Nanobody recognition of a histone acetyltransferase

The target is a histone acetyltransferase, or possibly one domain of it. The site is formed by several helices and the neighboring strands and loops, and it combines aromatic side chains with many charged ones.

The target sequence is MKVNIADLHPTQLYLSEKKLQDIQMLYQSAETNQVDPISILAFGDCLLITDGHHRAYQALLAGRDTISAEWDRDGGDELYHLYAQACEERKIYSVFDLEDRILAQDGYEAKWYNWCDGFNQAATLLLKR

The starting binder, a nanobody of 122 residues, is QVQLVESGGGLVQAGGSLRLSCAASGLTFRYSPLGWFRQAPGKEREFVAAIRPTGRTDYADSVKGRFTISRDNSKNTQYLQMNSLKPEDTAVYYCAAKTYGVISSADSVDYWGQGTQVTVSS

The two are predicted to dock like this:
């Protein structure tokens, strides 16, 4: 299905410059059917991205209003809500808000992956799962 | 430090079977989506299968009904059972993991294994 990019709420604090570059050519084409749909979850009046932040950002840069998405209807939503809250604490509410959070790949690995490993460990204690 | 180590690749006759394993360390495995991608010579790395933390699976159309992905959280290991193998399945197979969420494309992946060769002869 198609969703408005403006309705998307991130669950990532950073983007990788390398990942953006790797997919950039797909969005320079007029044909967007070659891009895999992002994964989304309902969250109040907006849609959490559960996979595809780089795809959503490239679509935004290409001047598109919409992107192809599929529902992540698997349950276990609590971890995504914690990541969304972490974004909100840093004033990240939309894909637009990631514009100043693009890192070179080594910085992305050091800041984002390391942060996630710690965050996931803490979430294990909070969610008793 | 996250490590993904594949095993189980090799040479097999068309119609045969192989089981790939990927042992993971350094991840909070219970929250990590896992997957397999493959790359044939001169082609882009392509999605094969993914398994979510909940156990839900997704497959590329070209492998549906022939391949089965599974995970064993107690051993921090995922598996790819490959049946009814065809010469076009010949590729290097890469174990993939993400910190959390869903794997739907190569740009989803946070950690890659080094790859294991699968060769299917006619």
């Amino acid at each position: 299905m198609k969703v408005n990019i403006a309705d998307l709420h991130p669950t990532q604090l950073y983007l990788s410059e390398k990942k953006l570059q790797d997919i950039q050519m797909l969005y320079q084409s007029a044909e967007t059917n070659q891009v895999d749909p992002i994964s989304i979850l309902a969250f109040g009046d907006c849609l959490l991205i559960t996979d595809g932040h780089h795809r959503a950002y490239q679509a935004l840069l290409a001047g598109r209003d919409t992107i192809s998405a599929e529902w992540d209807r698997d349950g276990g939503d609590e971890l995504y809500h914690l990541y969304a809250q972490a974004c909100e604490e840093r004033k990240i509410y939309s894909v637009f808000d990631l514009e100043d959070r693009i890192l070179a790949q080594d910085g992305y690995e050091a800041k984002w992956y390391n942060w996630c490993d710690g965050f996931n460990q803490a979430a294990t204690l909070l969610l008793k799962r | 430090q996250v490590q993904l180590v594949e095993s189980g690749g090799g040479l097999v006759q068309a119609g045969g079977s192989l089981r790939l394993s990927c042992a993971a360390s350094g991840l909070t495995f219970r929250y990590s989506p896992l997957g397999w991608f493959r790359q044939a010579p001169g082609k882009e790395r392509e999605f094969v299968a993914a398994i979510r933390p909940t156990g839900r699976t997704d497959y590329a159309d070209s492998v549906k009904g022939r391949f089965t992905i599974s995970r064993d959280n107690s051993k921090n290991t995922q598996y790819l059972q490959m049946n009814s193998l065809k010469p076009e399945d010949t590729a290097v197979y890469y174990c993939a993991a993400k910190t959390y969420g869903v794997i739907s494309s190569a740009d989803s992946v946070d950690y890659w294994g080094q790859g294991t060769q699968v060769t299917v002869s006619s």

Numbering runs sequentially along each chain and follows no antibody scheme. All structures and outcomes described here are computed predictions, not measurements. Each variant is built on the best design so far, called the incumbent, and replaces it only by outperforming it. Changes always refer to the binder.

Judged against the starting design, the S104Q variant's predicted hold on the target is looser. In CDR3, the binder's S104 hydrogen bonds to the target's D51 and R55. Glutamine keeps the bond to R55 and reaches the backbone of the target's P37 and S39, but no longer bonds to D51. The binder's S105 and S108 also lose hydrogen bonds, suggesting that the longer side chain unsettles a closely fitted polar network.

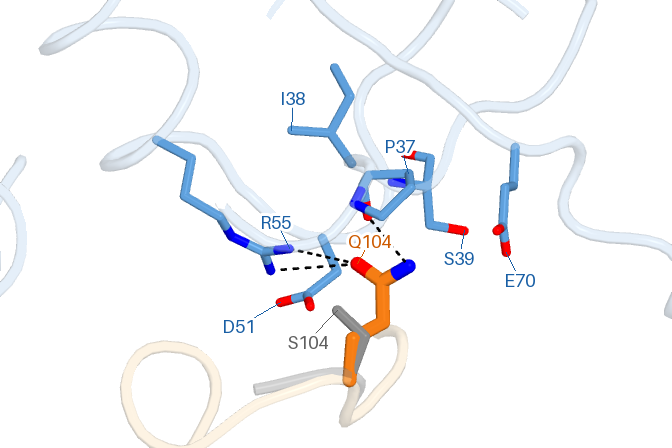
S104Q near the target's P37, S39, D51 and R55, with the old side chain gray, the new one orange and target residues blue. In every panel, a dashed line is a polar contact in that particular model; some don't hold up in repeat predictions, and the text doesn't count them.

It is through S105T that the binder is next modified, and its predicted affinity falls sharply. The original CDR3 serine lies against the target's D36 and hydrogen bonds to it. Threonine keeps the hydroxyl and adds only a methyl group, yet no reliable pose emerges. Crowding is possible, but there are no contacts to confirm it.

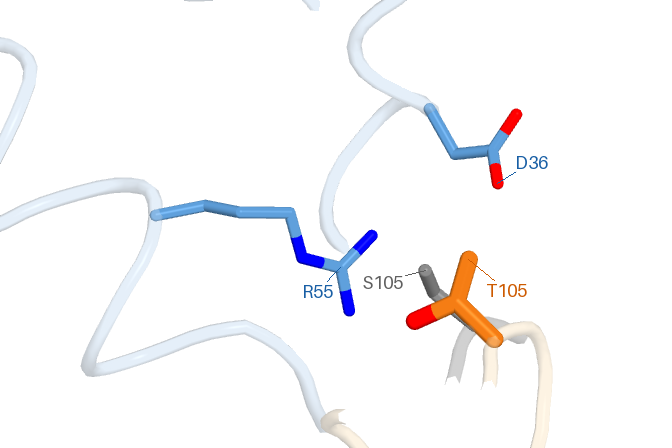
S105T with the target's D36 and R55.

Together, R56Y, S104L and S108K likely disfavor complex formation, and strongly. The new CDR2 tyrosine lies against the target's R73 and D74. In CDR3, leucine cannot make the side-chain hydrogen bonds of S104 and finds no lasting contact. Lysine at 108 pairs with the target's D51 but brings positive charge near its R55, while the binder's K98 loses its own salt bridge to D51. The damage plausibly lies in this polar cluster.

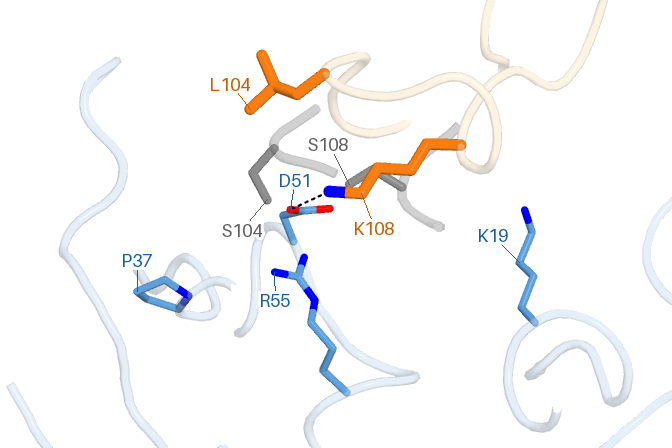
S108K and S104L with the target's K19, P37, D51 and R55.

If T99S, D110L and Y111R are tested together, the variant should come out behind the incumbent. All three lie in CDR3 and concern the target's Y113. Serine at 99 no longer touches that ring, although arginine at 111 still does. Leucine at 110 exchanges a salt bridge to the target's K19 and hydrogen bonds to Y113 for nonpolar contact with the target's Y108, W112 and Y113. The cost cannot be assigned to any one change.

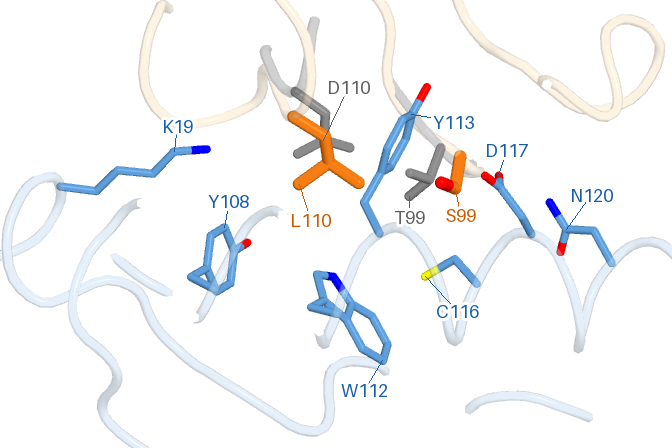
D110L and T99S with the target's K19, Y108, W112, Y113 and C116.

With T28G, R52Y and T99I in place, predicted binding is much weaker than for the incumbent. Glycine removes a CDR1 side chain that rests on the target's N120, tyrosine removes a CDR2 salt bridge to its D72, and isoleucine adds bulk where CDR3 meets its Y113 and C116. The complex cannot be modelled with confidence, so the cause remains open.

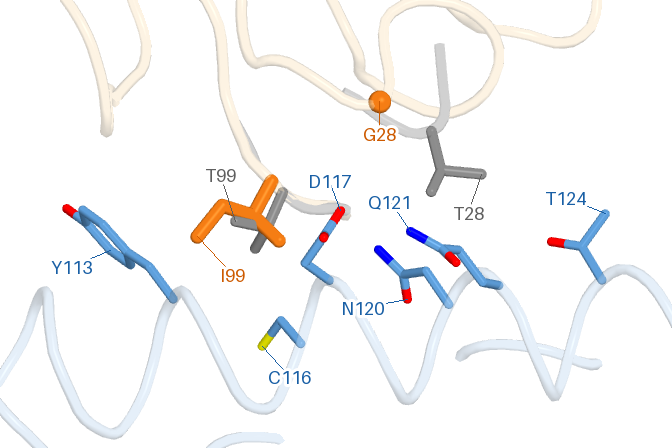
T99I and T28G with the target's Y113, C116, D117 and N120.

It seems from the prediction that G101M and D110T, placed in the incumbent, are highly unfavorable to binding. The binder's G101 only grazes the target's T50 and Y80, but glycine can fit spaces and backbone angles that methionine cannot. Threonine at 110 also removes the charge that pairs with the target's K19. Without a dependable pose, neither explanation can be checked.

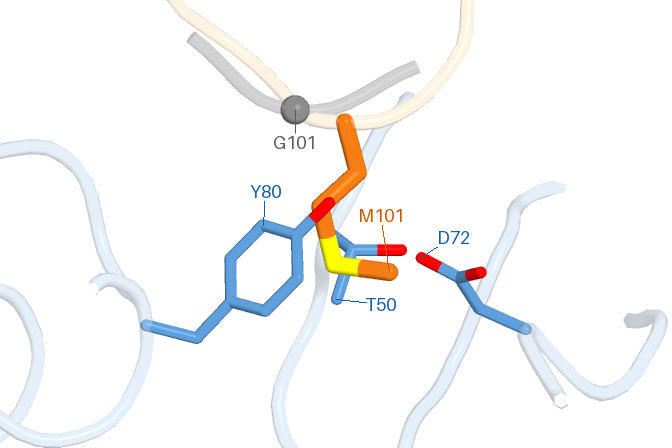
G101M laid onto the earlier design's pose, with the target's T50, D72 and Y80.

Judged against the incumbent, the R56Y variant's modelled hold on the target is firmer. The CDR2 arginine rests only on the target's D74, whereas tyrosine covers both R73 and D74. A flat ring probably suits this loop because it offers a broad surface and carries no charge to repel R73. The earlier triple variant's loss therefore points to its CDR3 changes. R56Y is carried forward.

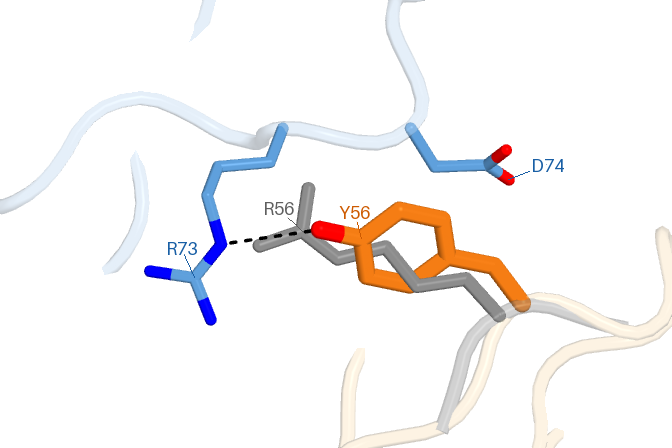
R56Y with the target's R73 and D74.

The binder is next modified through Y56R, T99P and S104K, and its computed affinity falls. The restored arginine makes only slight contact with the target's D74, and proline at 99 loses the target's Y113. Lysine at 104 forms a salt bridge with the target's E70 but abandons D51 and R55. The new ion pair does not make up for the combined losses.

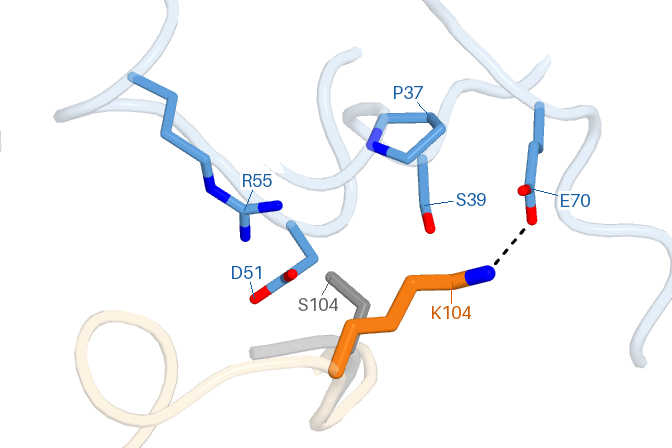
S104K with the target's P37, S39, D51, R55 and E70.

R30E and Y31F, both in CDR1, likely leave complex formation about as favorable as before. Glutamate at 30 removes a positive charge from beside the target's K128 but finds no stable partner. Phenylalanine at 31 keeps the tyrosine's contacts with the target's N120 and T124 and loses L79. Relief of repulsion may offset lost packing, or both effects may be small. Neither change is kept.

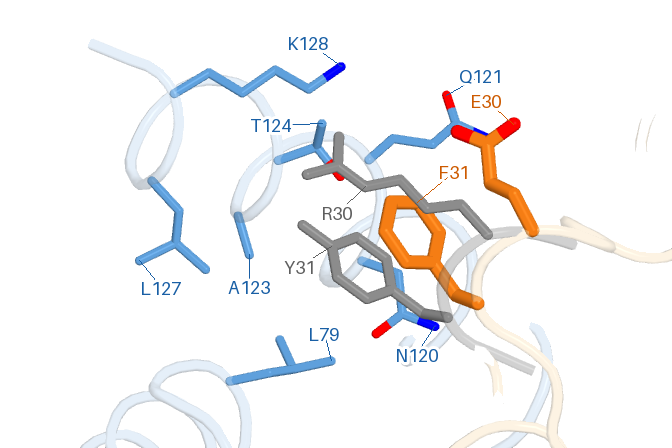
Y31F and R30E with the target's L79, N120, T124 and K128.

If Y56T, V102I and V109T are tested together, they should leave the binder behind the incumbent. Threonine at 56 hydrogen bonds to the target's D74 but gives up the ring's broad contact. Isoleucine at 102, in CDR3, loses the target's S39 and a backbone hydrogen bond to T50, and the binder's nearby S104 and S105 lose bonds too. Position 109 still binds the target's K19 through its backbone, so the other two changes are the likelier causes.

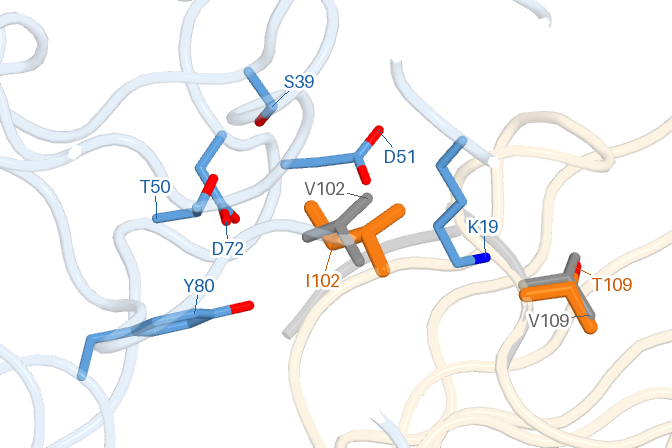
V102I and V109T with the target's K19, S39, T50 and D51.

With T54S and S104K in place, binding is expected to be much weaker than for the incumbent. In CDR2, T54 packs against the target's D74 and hydrogen bonds to it, while serine scarcely reaches it. Lysine at 104 again turns to the target's E70, and the binder's S105 and S108 lose their bonds to the target's D36 and R55. Two separate polar patches thus loosen at once.

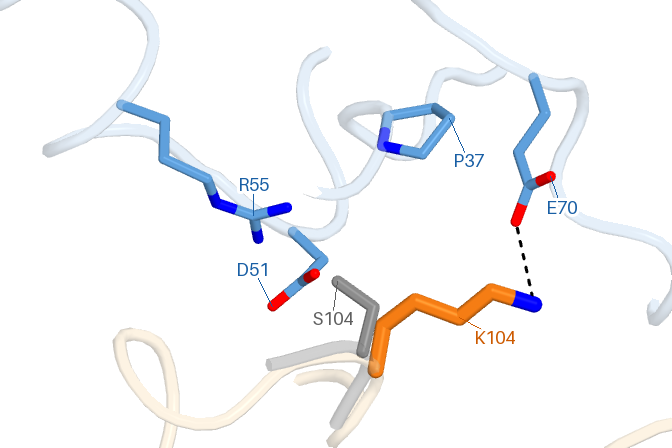
S104K with the target's P37, D51, R55 and E70.

G101P and S104Y, placed in the incumbent, seem very unfavorable to predicted binding. Proline restricts the CDR3 backbone where glycine left it free, and tyrosine puts a large ring where serine fits against the target's D51 and R55. No credible pose is found, so either or both could be responsible.

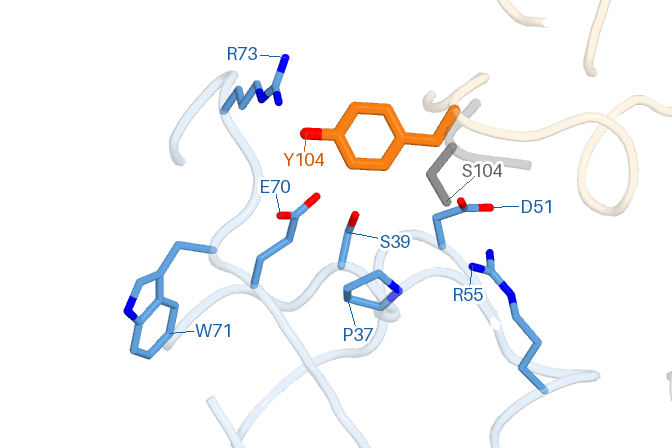
S104Y with the target's S39, D51, R55 and E70.

Judged against the incumbent, the V102L variant's predicted hold is neither firmer nor looser. Leucine keeps the valine's contacts with the target's S39 and D51, and packs against T50 where valine made a backbone hydrogen bond. Elsewhere the binder's Y31 gains a bond to the target's T124, while some packing is lost. Position 102 apparently has room for a longer side chain, but extra hydrocarbon earns nothing here, and valine stays.

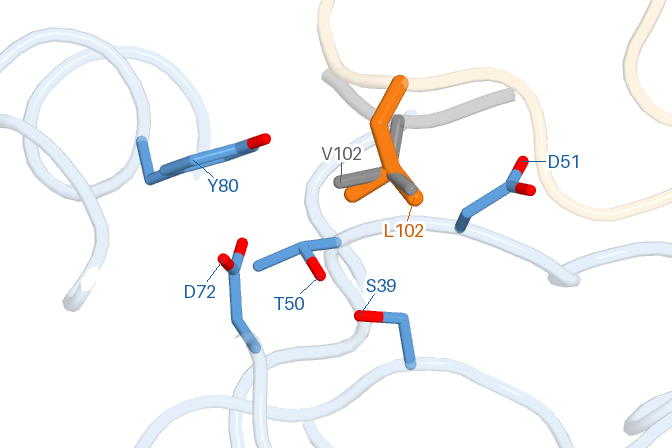
V102L with the target's S39, T50, D51 and D72.

When the binder is modified through Y100R and Y111I, its modelled affinity falls. The CDR3 residue Y100 sits among the target's Y80, Y83, W112 and C116, and hydrogen bonds to T11. Arginine keeps Y80, Y83 and the bond to the T11 backbone but loses the rest. Isoleucine at 111 fails to hold the target's Y113. A flexible, charged chain is probably a poor substitute for a ring in this aromatic pocket, though the second change may share the cost.

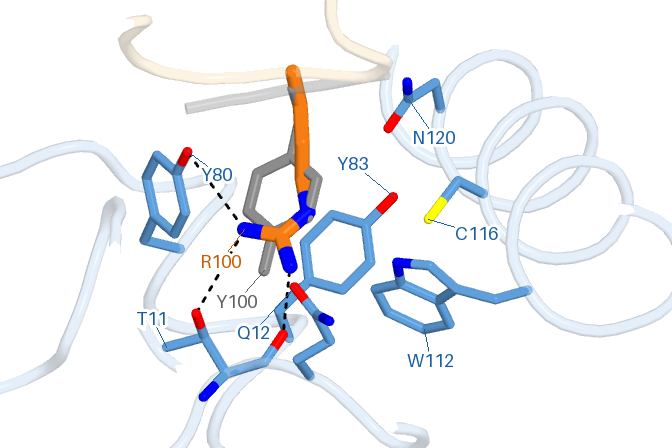
Y100R with the target's T11, Y80, Y83, W112 and C116.

T54S with G101D likely disfavors complex formation by a wide margin. Serine removes a methyl group from the CDR2 residue that meets the target's D74, and aspartate introduces bulk and charge beside its T50 and Y80. As with the other replacements of the binder's G101, the pose is uncertain. That recurrence implicates the glycine, although it never changes alone.

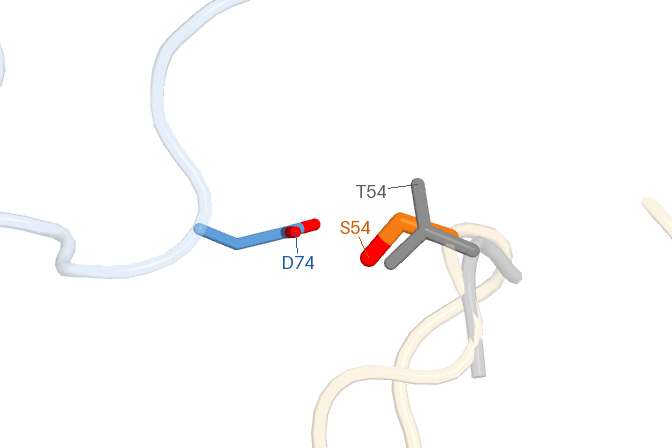
T54S laid onto the earlier design's pose, with the target's D74.

If R30E and R52S are tested together, they should come out ahead of the incumbent. Glutamate at 30 again removes the like charge near the target's K128 and only brushes T124. Serine at 52 trades a salt bridge with the target's D72 for a hydrogen bond to D74, and the backbone of the binder's T57 gains a bond to the target's R73. The smaller residue may let CDR2 settle against this loop. R30E gave no gain alongside Y31F, which hints at R52S without isolating it. Both changes are carried forward.

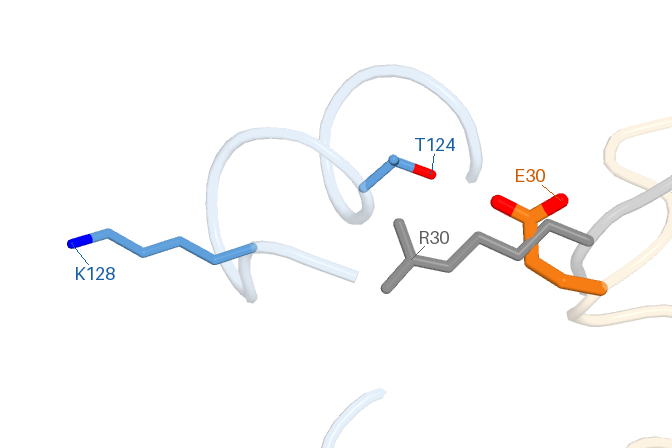
R30E with the target's T124 and K128.

With Y100T and D110F in place, predicted binding is weaker than for the incumbent. Of the tyrosine's partners in the target's aromatic pocket, threonine retains only Y83, and the hydrogen bonds to T11 disappear. Phenylalanine at 110 lies against the target's W112 and Y113 but gives up the aspartate's polar contacts. The largely vacated pocket is a plausible cause, although the two effects are not separated.

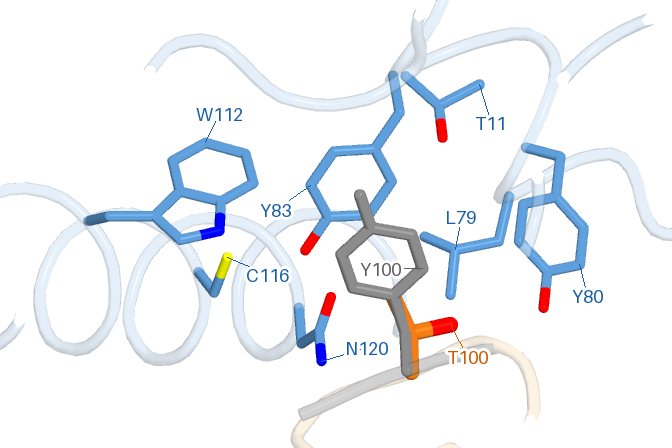
Y100T with the target's T11, Y80, Y83, W112 and C116.

It seems that Y56F, V102Q and D110S, placed in the incumbent, are favorable to predicted binding. Phenylalanine covers the target's R73 and D74 as tyrosine did, so the hydroxyl appears dispensable. Glutamine at 102 keeps the backbone bond to the target's T50 and adds a hydrogen bond to D72, which lost its salt bridge with R52S. Serine at 110 only rests on the target's Y113, showing that a variant can improve without the salt bridge to K19. The new bond to D72 is an appealing explanation, but the credit belongs to the set, and all three changes are kept.

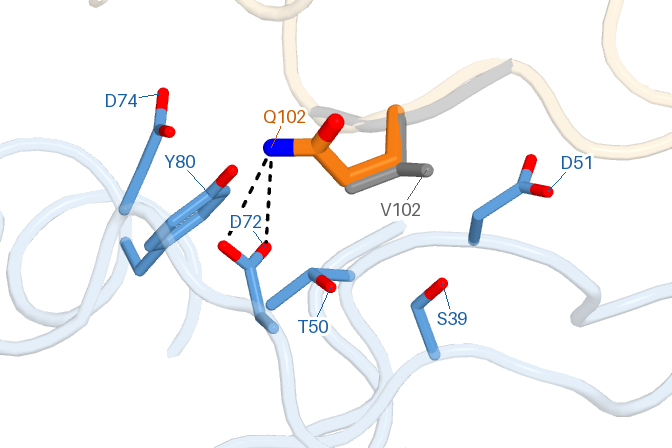
V102Q with the target's S39, T50, D51 and D72.

This variant is the best overall. It differs from the start by R30E, R52S, R56F, V102Q and D110S, has a confidently modelled interface, and is predicted to bind far better.

Its sequence is QVQLVESGGGLVQAGGSLRLSCAASGLTFEYSPLGWFRQAPGKEREFVAAISPTGFTDYADSVKGRFTISRDNSKNTQYLQMNSLKPEDTAVYYCAAKTYGQISSADSVSYWGQGTQVTVSS

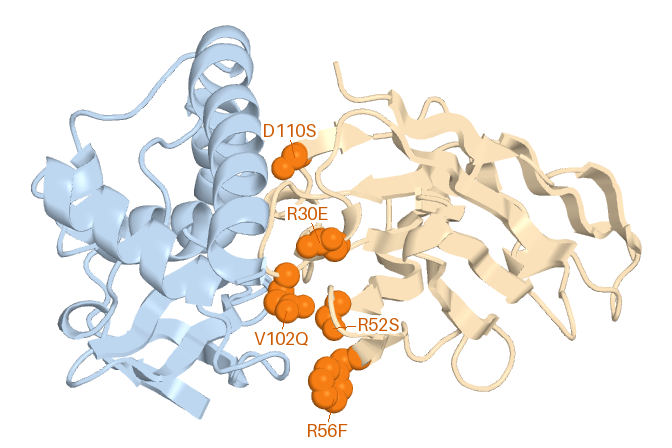
The whole final complex, with the target pale blue, the binder pale orange and the side chains that differ from the start as orange spheres.

For this target, the predictions favor a binder whose CDR3 carries most of the interface. Tyrosine at 100 fills the pocket formed by the target's Y80, Y83, W112 and C116 and bonds to T11, while the binder's T99 and Y111 rest on the target's Y113. The target's D51 and R55 are best met by serines at 104 and 108, supported by the binder's K98 and D107. Along the target's loop from D72 to D74, the predictions favor neutral partners: an aromatic ring at 56, small hydroxyl side chains at 52 and 54, and glutamine at 102. The binder's D58 adds a salt bridge to the target's R73, and in CDR1 its T28 and Y31 lie against the target's N120.

The predictions argue against larger side chains at binder positions 104 and 105, each of which loses ground with a single change. They also argue against replacing G101 or Y100 or shortening T54, though that evidence comes from combined changes. Salt bridges alone are a poor guide, since variants that add one can fall behind and variants that give one up can advance. What the models favor is close fit that leaves the surrounding hydrogen bonds intact.